We start with a nanobody set against its target, an acyl carrier protein from Pseudomonadota. Every structure and every change in binding here is computed by a predictive model, and none is measured.

The target sequence: MSDTPIRDTVLRALGEAVPDADVGHLDPDRRLRDQLDYFDSIDFLNFVEGLHKAFNLDIPERDYPQLATLAGCIDYLQTRLAAR

The starting nanobody: QVQLVESGGGSVQAGGSLRLSCAASGSTSSIHIVGWFRQAPGKEREGVAALNVGSLRTYYANSVKGRFTVSLDNAKNTVYLQMNSLKPEDTALYYCAAEVDKDRIGSFESLFDYWGQGTQVTVSA

In silico complex, binder last:
Amino acid sequence: MSDTPIRDTVLRALGEAVPDADVGHLDPDRRLRDQLDYFDSIDFLNFVEGLHKAFNLDIPERDYPQLATLAGCIDYLQTRLAAR
Amino acid sequence: QVQLVESGGGSVQAGGSLRLSCAASGSTSSIHIVGWFRQAPGKEREGVAALNVGSLRTYYANSVKGRFTVSLDNAKNTVYLQMNSLKPEDTALYYCAAEVDKDRIGSFESLFDYWGQGTQVTVSA
């Protein structure tokens, strides 16, 4: 199981998109926007761009709802990476 | 209610520059993000750049990074898109859009509540 590298990479991308965020205490099942002081549409887009770069993976806009939680991000990325 | 009017479009040769303006009126204090989108013939509309008007944080699509710059003039309630090193692939109808509801999740286009009518940019080889 390689969840830890995916999780670490997701958290790094999130911290880069929102430099002041405390990414160390996220509830994986709550929405990212509900746990961060500031997480607007710009932050989300920069986060997705960070994931695109880190995983060399195109993330179509129709899939964005699957990225609302940390657990969702990990599950989505696991699925997409396994299929390539 | 917010009204957005784009201007500054036109025709240029490859390598040229244009600056687009997005003038906002109405309930402008409610605007959190202004975005620029474009739609080329036969293609889906795509996000190009965006700016949070308070924090000044920005987003750029990979295809325009380093060539386009978004900026704000608060005194004029106007957001600009400076487009440098233009390529024929940048030919499109360019729209500005405003987001007033921070809680929405969805496609980039669906995050924006108000839209301008667009301004044409044509880049010839």
């Amino acid at each position: 199981m390689s969840d830890t590298p995916i999780r670490d990479t997701v958290l790094r991308a999130l911290g880069e998109a929102v430099p002041d965020a405390d990414v160390g205490h996220l509830d994986p099942d709550r929405r990212l926007r509900d746990q961060l002081d500031y997480f607007d549409s710009i932050d989300f887009l920069n986060f997705v761009e960070g994931l695109h770069k880190a995983f060399n993976l195109d993330i179509p806009e129709r899939d964005y709802p699957q990225l609302a939680t940390l657990a969702g991000c990990i599950d989505y990325l696991q699925t997409r990476l396994a299929a390539r | 209610q917010v009204q957005l009017v784009e201007s500054g479009g036109g025709s240029v040769q490859a390598g040229g520059s244009l600056r687009l303006s997005c003038a906002a009126s109405g309930s402008t204090s409610s605007i959190h993000i202004v975005g620029w989108f474009r739609q080329a013939p036969g293609k889906e509309r795509e996000g190009v750049a965006a700016l949070n008007v308070g924090s000044l944080r920005t987003y750029y699509a990979n295809s325009v990074k380093g060539r386009f710059t978004v900026s704000l003039d608060n005194a004029k309630n106007t957001v600009y898109l400076q487009m440098n090193s233009l390529k024929p692939e940048d030919t499109a109808l360019y729209y500005c859009a405003a987001e007033v509801d921070k809680d929405r999740i969805g496609s980039f286009e669906s995050l924006f509540d108000y839209w301008g009518q667009g301004t044409q940019v044509t880049v010839s080889a």

Numbering is sequential along each chain, with no antibody scheme applied. In CDR1, the binder's Ile33 rests against target Asp40, Ser41 and Ile42, at the start of a helix. CDR2 follows that helix: Asn52 hydrogen-bonds to target Asp40, Arg57 forms a salt bridge with target Asp43, and Tyr59 covers target Ile42 and Leu45. CDR3 reaches target Arg33, Ser41, Leu45 and Glu61. We compare each candidate with the working design, meaning the best so far.

## Position 52

We first mutate asparagine 52 to tyrosine, replacing the CDR2 side chain that hydrogen-bonds to target Asp40. This is predicted to weaken binding. The model cannot place the candidate reliably, so we can only infer that a bulky ring fits poorly where a small amide met the acid. We keep asparagine.

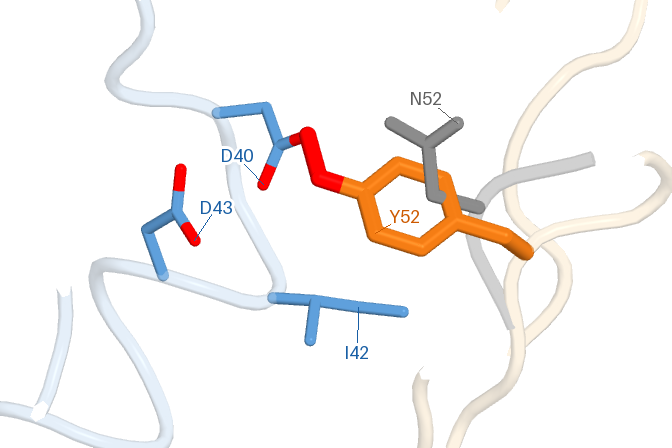
Asparagine 52 to tyrosine beside target Asp40, Ile42 and Asp43, with the old side chain gray, the new one orange and target residues blue. In every panel, a dashed line is a polar contact in that particular model; the text goes by what most predictions agree on, which may be fewer bonds.

## Position 104

In CDR3, we change arginine 104 to lysine. The arginine only grazes target Arg33. Predicted binding stays about the same. Lysine makes a backbone hydrogen bond with that residue, but exchanging positive side chains at the interface's edge seems to matter little, and arginine stays.

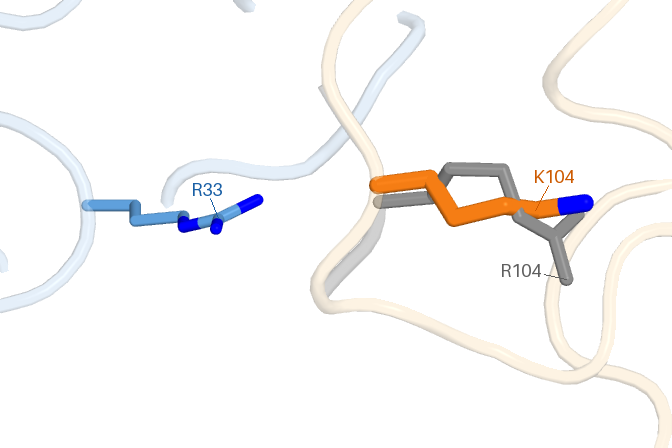
Arginine 104 to lysine, with target Arg33.

## Position 102

Nearby, we mutate lysine 102 to proline, at another position that just brushes target Arg33. The modelled interface is neither better nor worse. Proline bonds through the backbone to target Ser41, and binder Arg57 gains a salt bridge to target Asp20, while binder Ile105 leaves target Arg33. These changes may offset each other, and we do not adopt the mutation here.

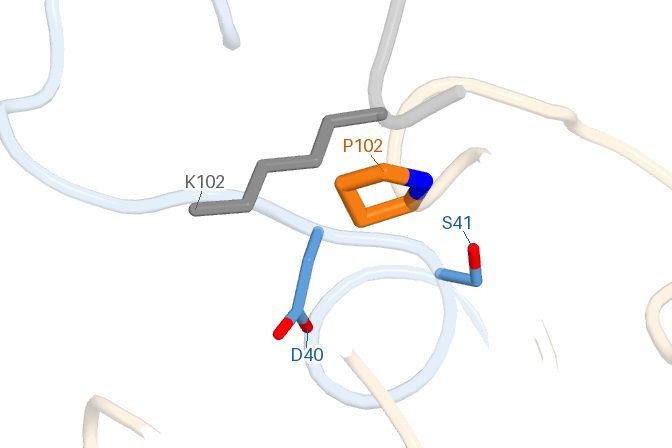
Lysine 102 to proline, with target Asp40 and Ser41.

## Position 59

Next comes tyrosine 59 to glutamate. The tyrosine ring lies across target Ile42 and Leu45. The candidate is predicted to bind worse, and it has no dependable pose. A likely explanation is that a charged carboxylate makes a poor cover for a hydrophobic patch. Tyrosine remains.

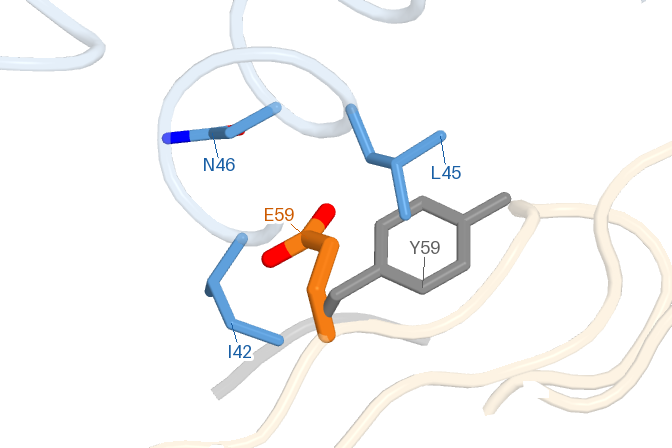
Tyrosine 59 to glutamate, with target Ile42, Leu45 and Asn46.

## Position 107

Now we take serine 107 to threonine, where CDR3 leans on target Glu61. Expected affinity is essentially unchanged. Threonine keeps the same contact, so its extra methyl group seems to fit without adding anything. We stay with serine.

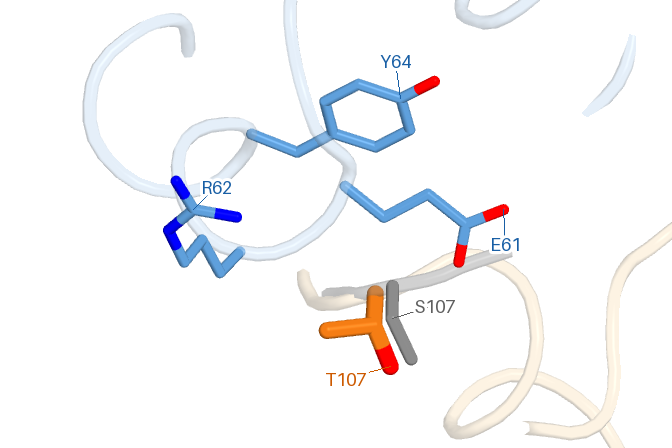
Serine 107 to threonine, with target Glu61, Arg62 and Tyr64.

## Positions 59 and 99

This candidate combines tyrosine 59 to glutamine with glutamate 99 to phenylalanine. The tyrosine covers target Ile42 and Leu45, and the glutamate, in CDR3, hydrogen-bonds to target Ser41. The pair is computed to be unfavorable, and no trustworthy pose emerges. Losing the ring at 59 would fit the previous result there, but a bulky phenylalanine beside target Ser41 could also be responsible. We keep neither.

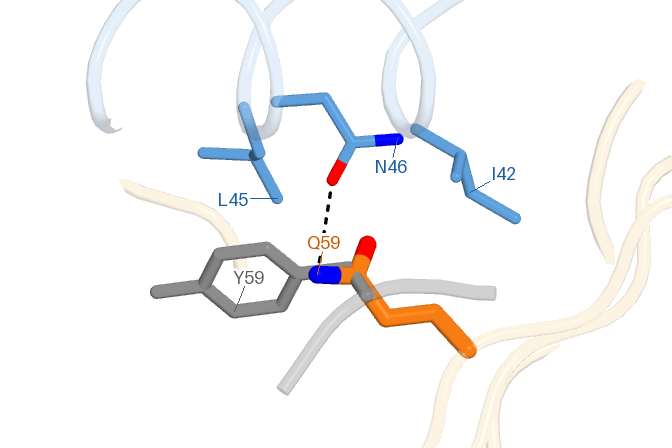
Tyrosine 59 to glutamine, with target Ile42, Leu45 and Asn46.

## Position 33

Turning to CDR1, we mutate isoleucine 33 to arginine. Isoleucine nestles against target Asp40, Ser41 and Ile42. The modelled interface deteriorates, leaving the placement too uncertain to read contacts from. Arginine could in principle pair with the aspartate, but its length and charge apparently do not suit these surroundings. We set it aside.

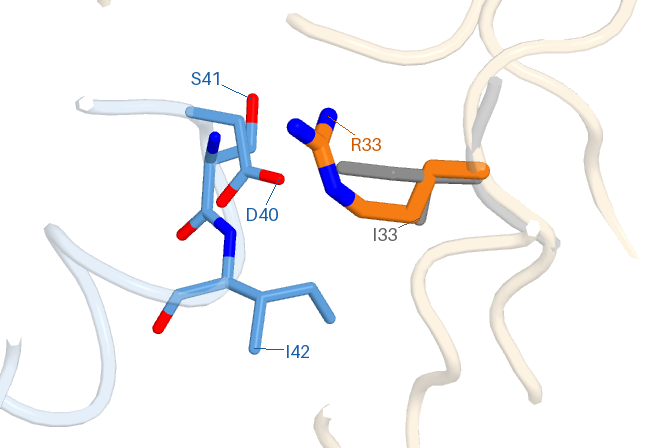
Isoleucine 33 to arginine, laid onto the earlier design's pose, with target Asp40, Ser41 and Ile42.

## Position 51

In CDR2, we change leucine 51 to methionine. The leucine makes only glancing contact with target Ile42. Predicted binding holds level. Methionine is just as peripheral, which probably explains the indifference, although binder Ile105 loses its contact with target Arg33. Leucine stays.

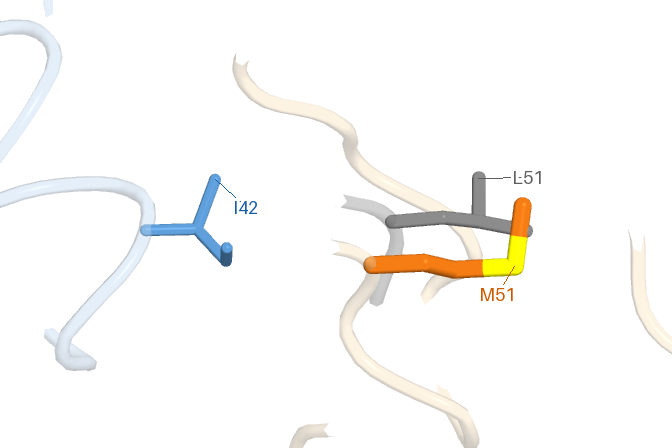
Leucine 51 to methionine, with target Ile42.

## Positions 33 and 99

Here we pair isoleucine 33 to arginine with glutamate 99 to asparagine. The isoleucine touches target Asp40, Ser41 and Ile42, and the glutamate bonds to that same serine. The candidate is predicted to bind about as well as the working design.

Arg33 of the binder now forms a salt bridge with target Asp40 and lies against target Ile42, while Asn99 has no stable partner. Since arginine alone is unfavorable in the model, the change at 99 appears to compensate, perhaps by removing an acid that competes for the arginine. With no net gain, neither mutation is kept.

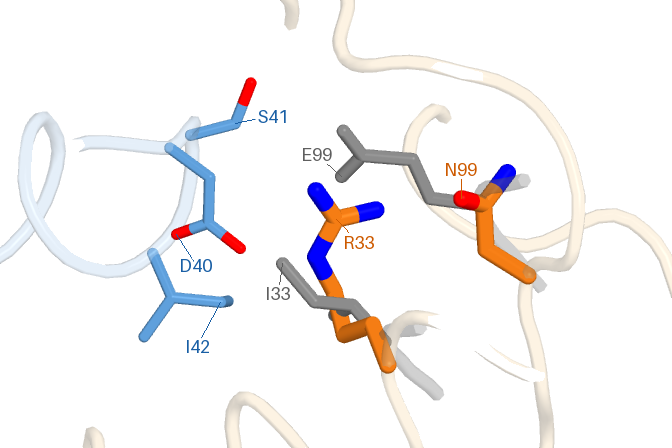
Isoleucine 33 to arginine and glutamate 99 to asparagine, with target Asp40, Ser41 and Ile42.

## Position 110

We next mutate serine 110 to glycine, at a CDR3 position with no lasting target contact. This is predicted to strengthen binding.

Glycine makes no steady contact either, but the nanobody shifts on the target. Framework Arg45 gains a salt bridge to target Glu61, binder Phe108 moves from target Leu45 to Pro65, and binder Asp103 gives up its backbone hydrogen bond with target Arg33. Glycine permits backbone shapes that other residues resist, which may let the loop settle differently. This becomes the working design.

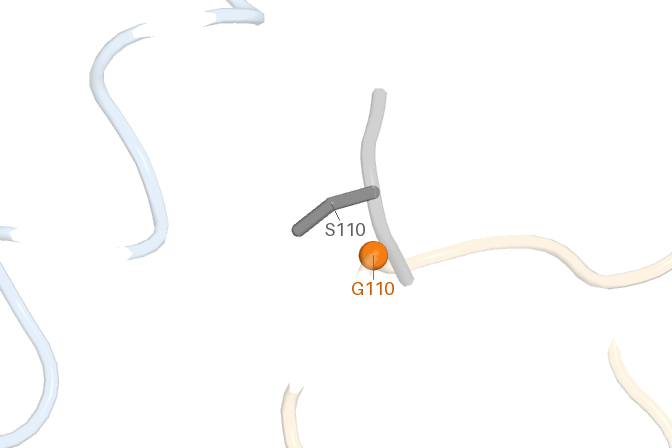
Serine 110 to glycine, with the old binder laid onto the new pose and no target residue close enough to draw.

## Position 102, with Gly110

On this background we return to lysine 102 to proline. The lysine now has no consistent contact with the target. Computed binding is much the same. Proline makes a backbone hydrogen bond with target Arg33, and binder Arg57 settles against target Ile42, but these additions appear to count for little. The working design stands.

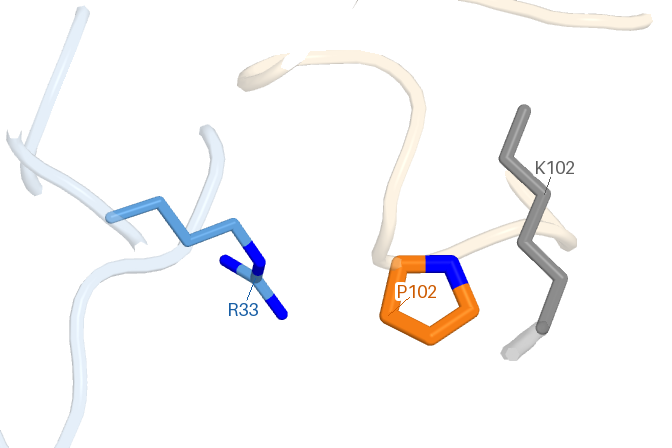
Lysine 102 to proline, with target Arg33 and the old binder laid onto the new pose.

## Position 101

Next door, we change aspartate 101 to asparagine, removing a charge from a residue with no regular target partner. Expected affinity hardly moves. Asparagine also stays clear of the target, while binder Arg57 again meets target Ile42. The charge is probably too remote to matter, and we retain aspartate.

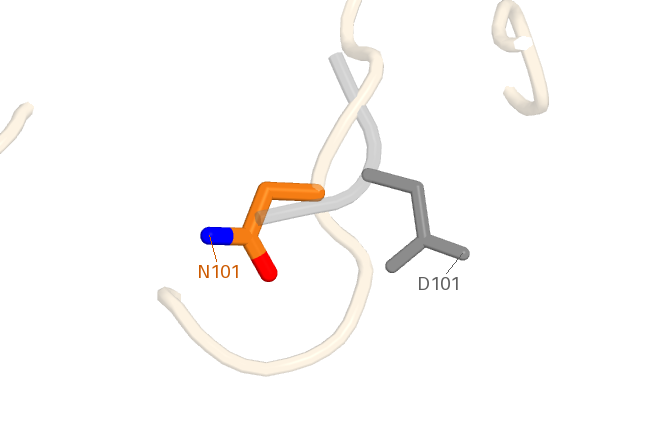
Aspartate 101 to asparagine, with no target residue near enough to show.

## Position 105

Now we mutate isoleucine 105 to threonine. The isoleucine originally lay against target Arg33, but has no steady contact in the working design. The modelled interface improves greatly.

Threonine only skims target Arg33. Binder Arg57 gains contact with target Ile42, but it does that in the previous two candidates without benefit, so the contacts do not explain the gain. Possibly a smaller, polar side chain suits an exposed stretch of loop. We carry Thr105 forward with Gly110.

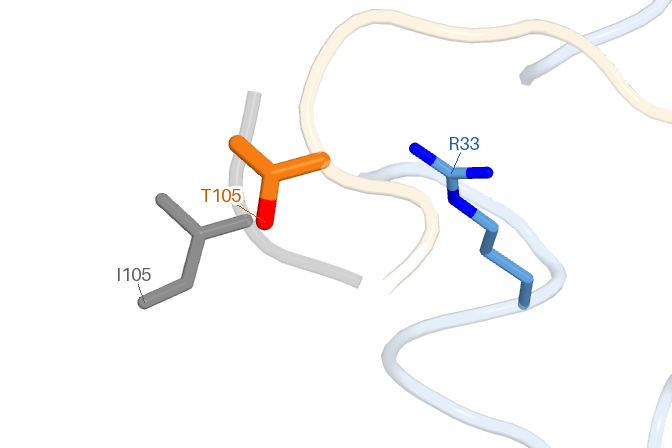
Isoleucine 105 to threonine, with target Arg33.

## Position 110, with Thr105

We then take glycine 110 to asparagine. In the current working design, the glycine has a backbone hydrogen bond to target Ser41. The mutation is expected to reduce affinity sharply. That bond disappears, and binder Asn62 loses its packing against target Glu49. Glycine now outperforms both serine and asparagine in the model, suggesting that the loop needs its flexibility or its lack of a side chain. We keep it.

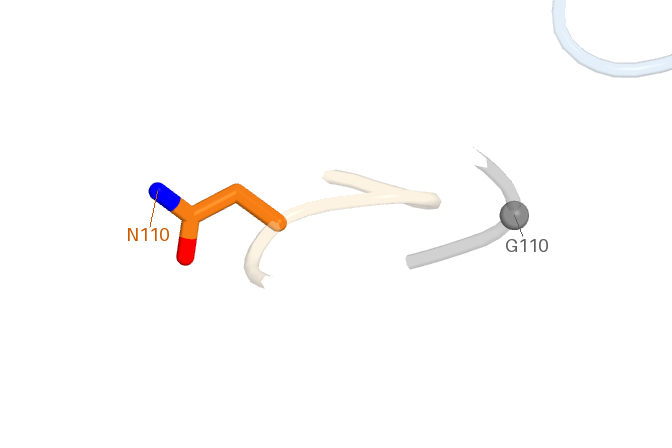
Glycine 110 to asparagine, with the old binder laid onto the new pose and no target residue within drawing range.

## Position 108

Consider phenylalanine 108 to tryptophan. The phenylalanine ring now sits against target Arg31, Pro65 and Ala68. The exchange is computed to be neutral. Tryptophan touches the same residues, so this patch seems to accept either aromatic ring without rewarding the larger one. Phenylalanine stays.

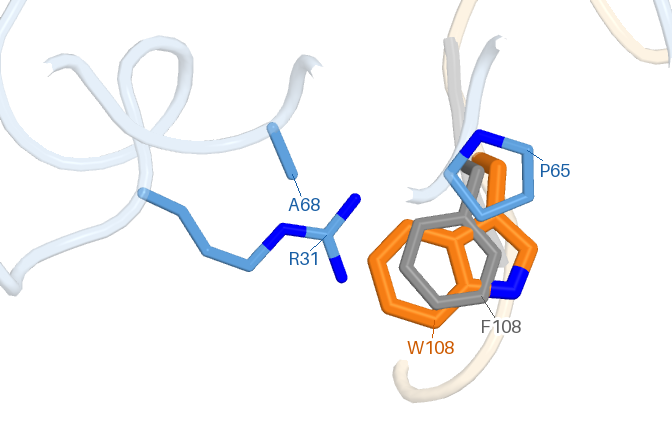
Phenylalanine 108 to tryptophan, with target Arg31, Pro65 and Ala68.

## Position 33, revisited

Back in CDR1, we change isoleucine 33 to leucine. Isoleucine still fits against target Asp40, Ser41 and Ile42. This candidate is predicted to bind far worse.

Leucine keeps the serine and isoleucine contacts but misses target Asp40. Farther away, packing is lost between binder Asn62 and target Glu49, and between binder Phe112 and target Leu45. These side chains are isomers, so the likely issue is shape: moving the branch point may disturb how the whole nanobody sits. We retain isoleucine.

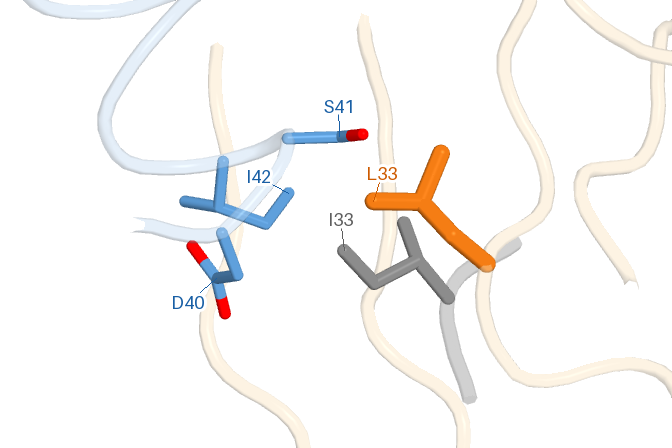
Isoleucine 33 to leucine, with target Asp40, Ser41 and Ile42.

## Position 57

In CDR2, we mutate arginine 57 to histidine. The arginine lies along target Ile42 and forms a salt bridge with target Asp43. The change is predicted to weaken binding. Histidine still touches target Ile42, but the salt bridge is gone and binder Tyr59 slips off that isoleucine. A shorter, mostly uncharged side chain probably cannot serve this acidic site, so arginine remains.

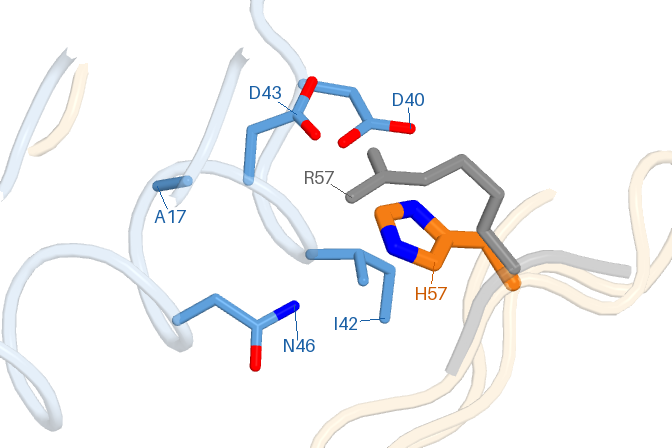
Arginine 57 to histidine, with target Ala17, Asp40, Ile42, Asp43 and Asn46.

## Positions 99 and 102

This candidate joins glutamate 99 to lysine with lysine 102 to proline. The glutamate hydrogen-bonds to target Ser41, while Lys102 has no settled contact. Together they are expected to enhance affinity.

Lys99 only brushes target Ser41, and Pro102 scarcely reaches target Arg33. Elsewhere, binder Glu109 gains a backbone hydrogen bond to target Ser41, and Phe108 takes over from Leu111 against target Tyr64. Reversing a charge near an acidic surface may help, and proline may stiffen the loop. Proline alone is neutral on earlier backgrounds, but neither mutation is isolated on this one, so we credit the pair and keep both.

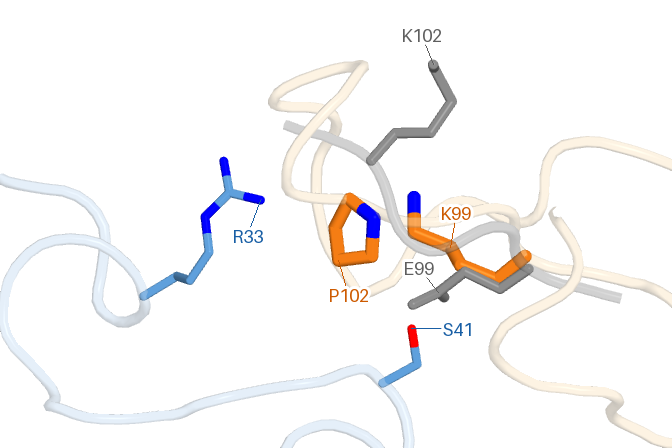
Glutamate 99 to lysine and lysine 102 to proline, with target Arg33 and Ser41.

## The resulting design

The best design overall carries glutamate 99 to lysine, lysine 102 to proline, isoleucine 105 to threonine and serine 110 to glycine, all in CDR3. It is predicted to bind far better than the start, and its interface is modelled with confidence.

Its sequence: QVQLVESGGGSVQAGGSLRLSCAASGSTSSIHIVGWFRQAPGKEREGVAALNVGSLRTYYANSVKGRFTVSLDNAKNTVYLQMNSLKPEDTALYYCAAKVDPDRTGSFEGLFDYWGQGTQVTVSA

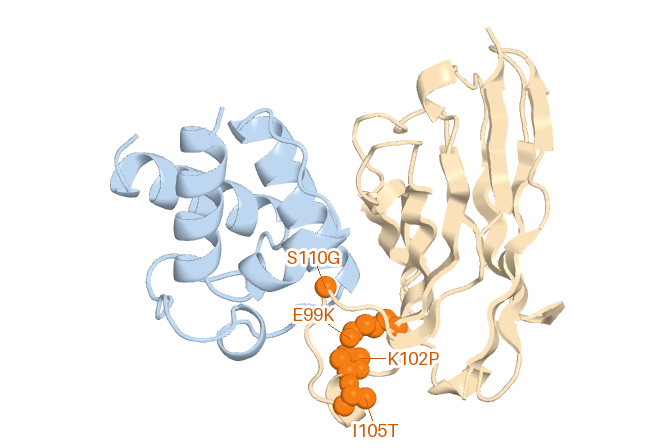
The whole final complex, with the target pale blue, the binder pale orange and side chains that differ from the start as orange spheres.

So what does this target want? Along target Asp40 to Asn46, the predictions favor close hydrophobic packing flanked by polar partners. On the binder, that means isoleucine at 33, an aromatic tyrosine at 59, a small hydrogen-bonding asparagine at 52, and a long, positive arginine at 57 to meet target Asp40 and Asp43.

They also favor a CDR3 that presents an aromatic ring at 108 to target Phe44, Tyr64, Pro65 and Ala68, with binder Glu109 and Phe112 beside target Ser41. Framework Glu44 and Arg45 add salt bridges to target Arg62 and Glu61, respectively, though no candidate tests them. The computed gains come from Gly110, Thr105 and the Lys99–Pro102 pair, which touch the target little and probably work by shaping the loop.

The predictions argue against bulk at binder position 52, an acid at 59, histidine at 57 and giving up glycine at 110. At 33, arginine is tolerated only alongside the asparagine at 99, and even leucine carries a large predicted cost. The favored approach is to preserve the CDR1 and CDR2 contacts and adjust the residues that position CDR3.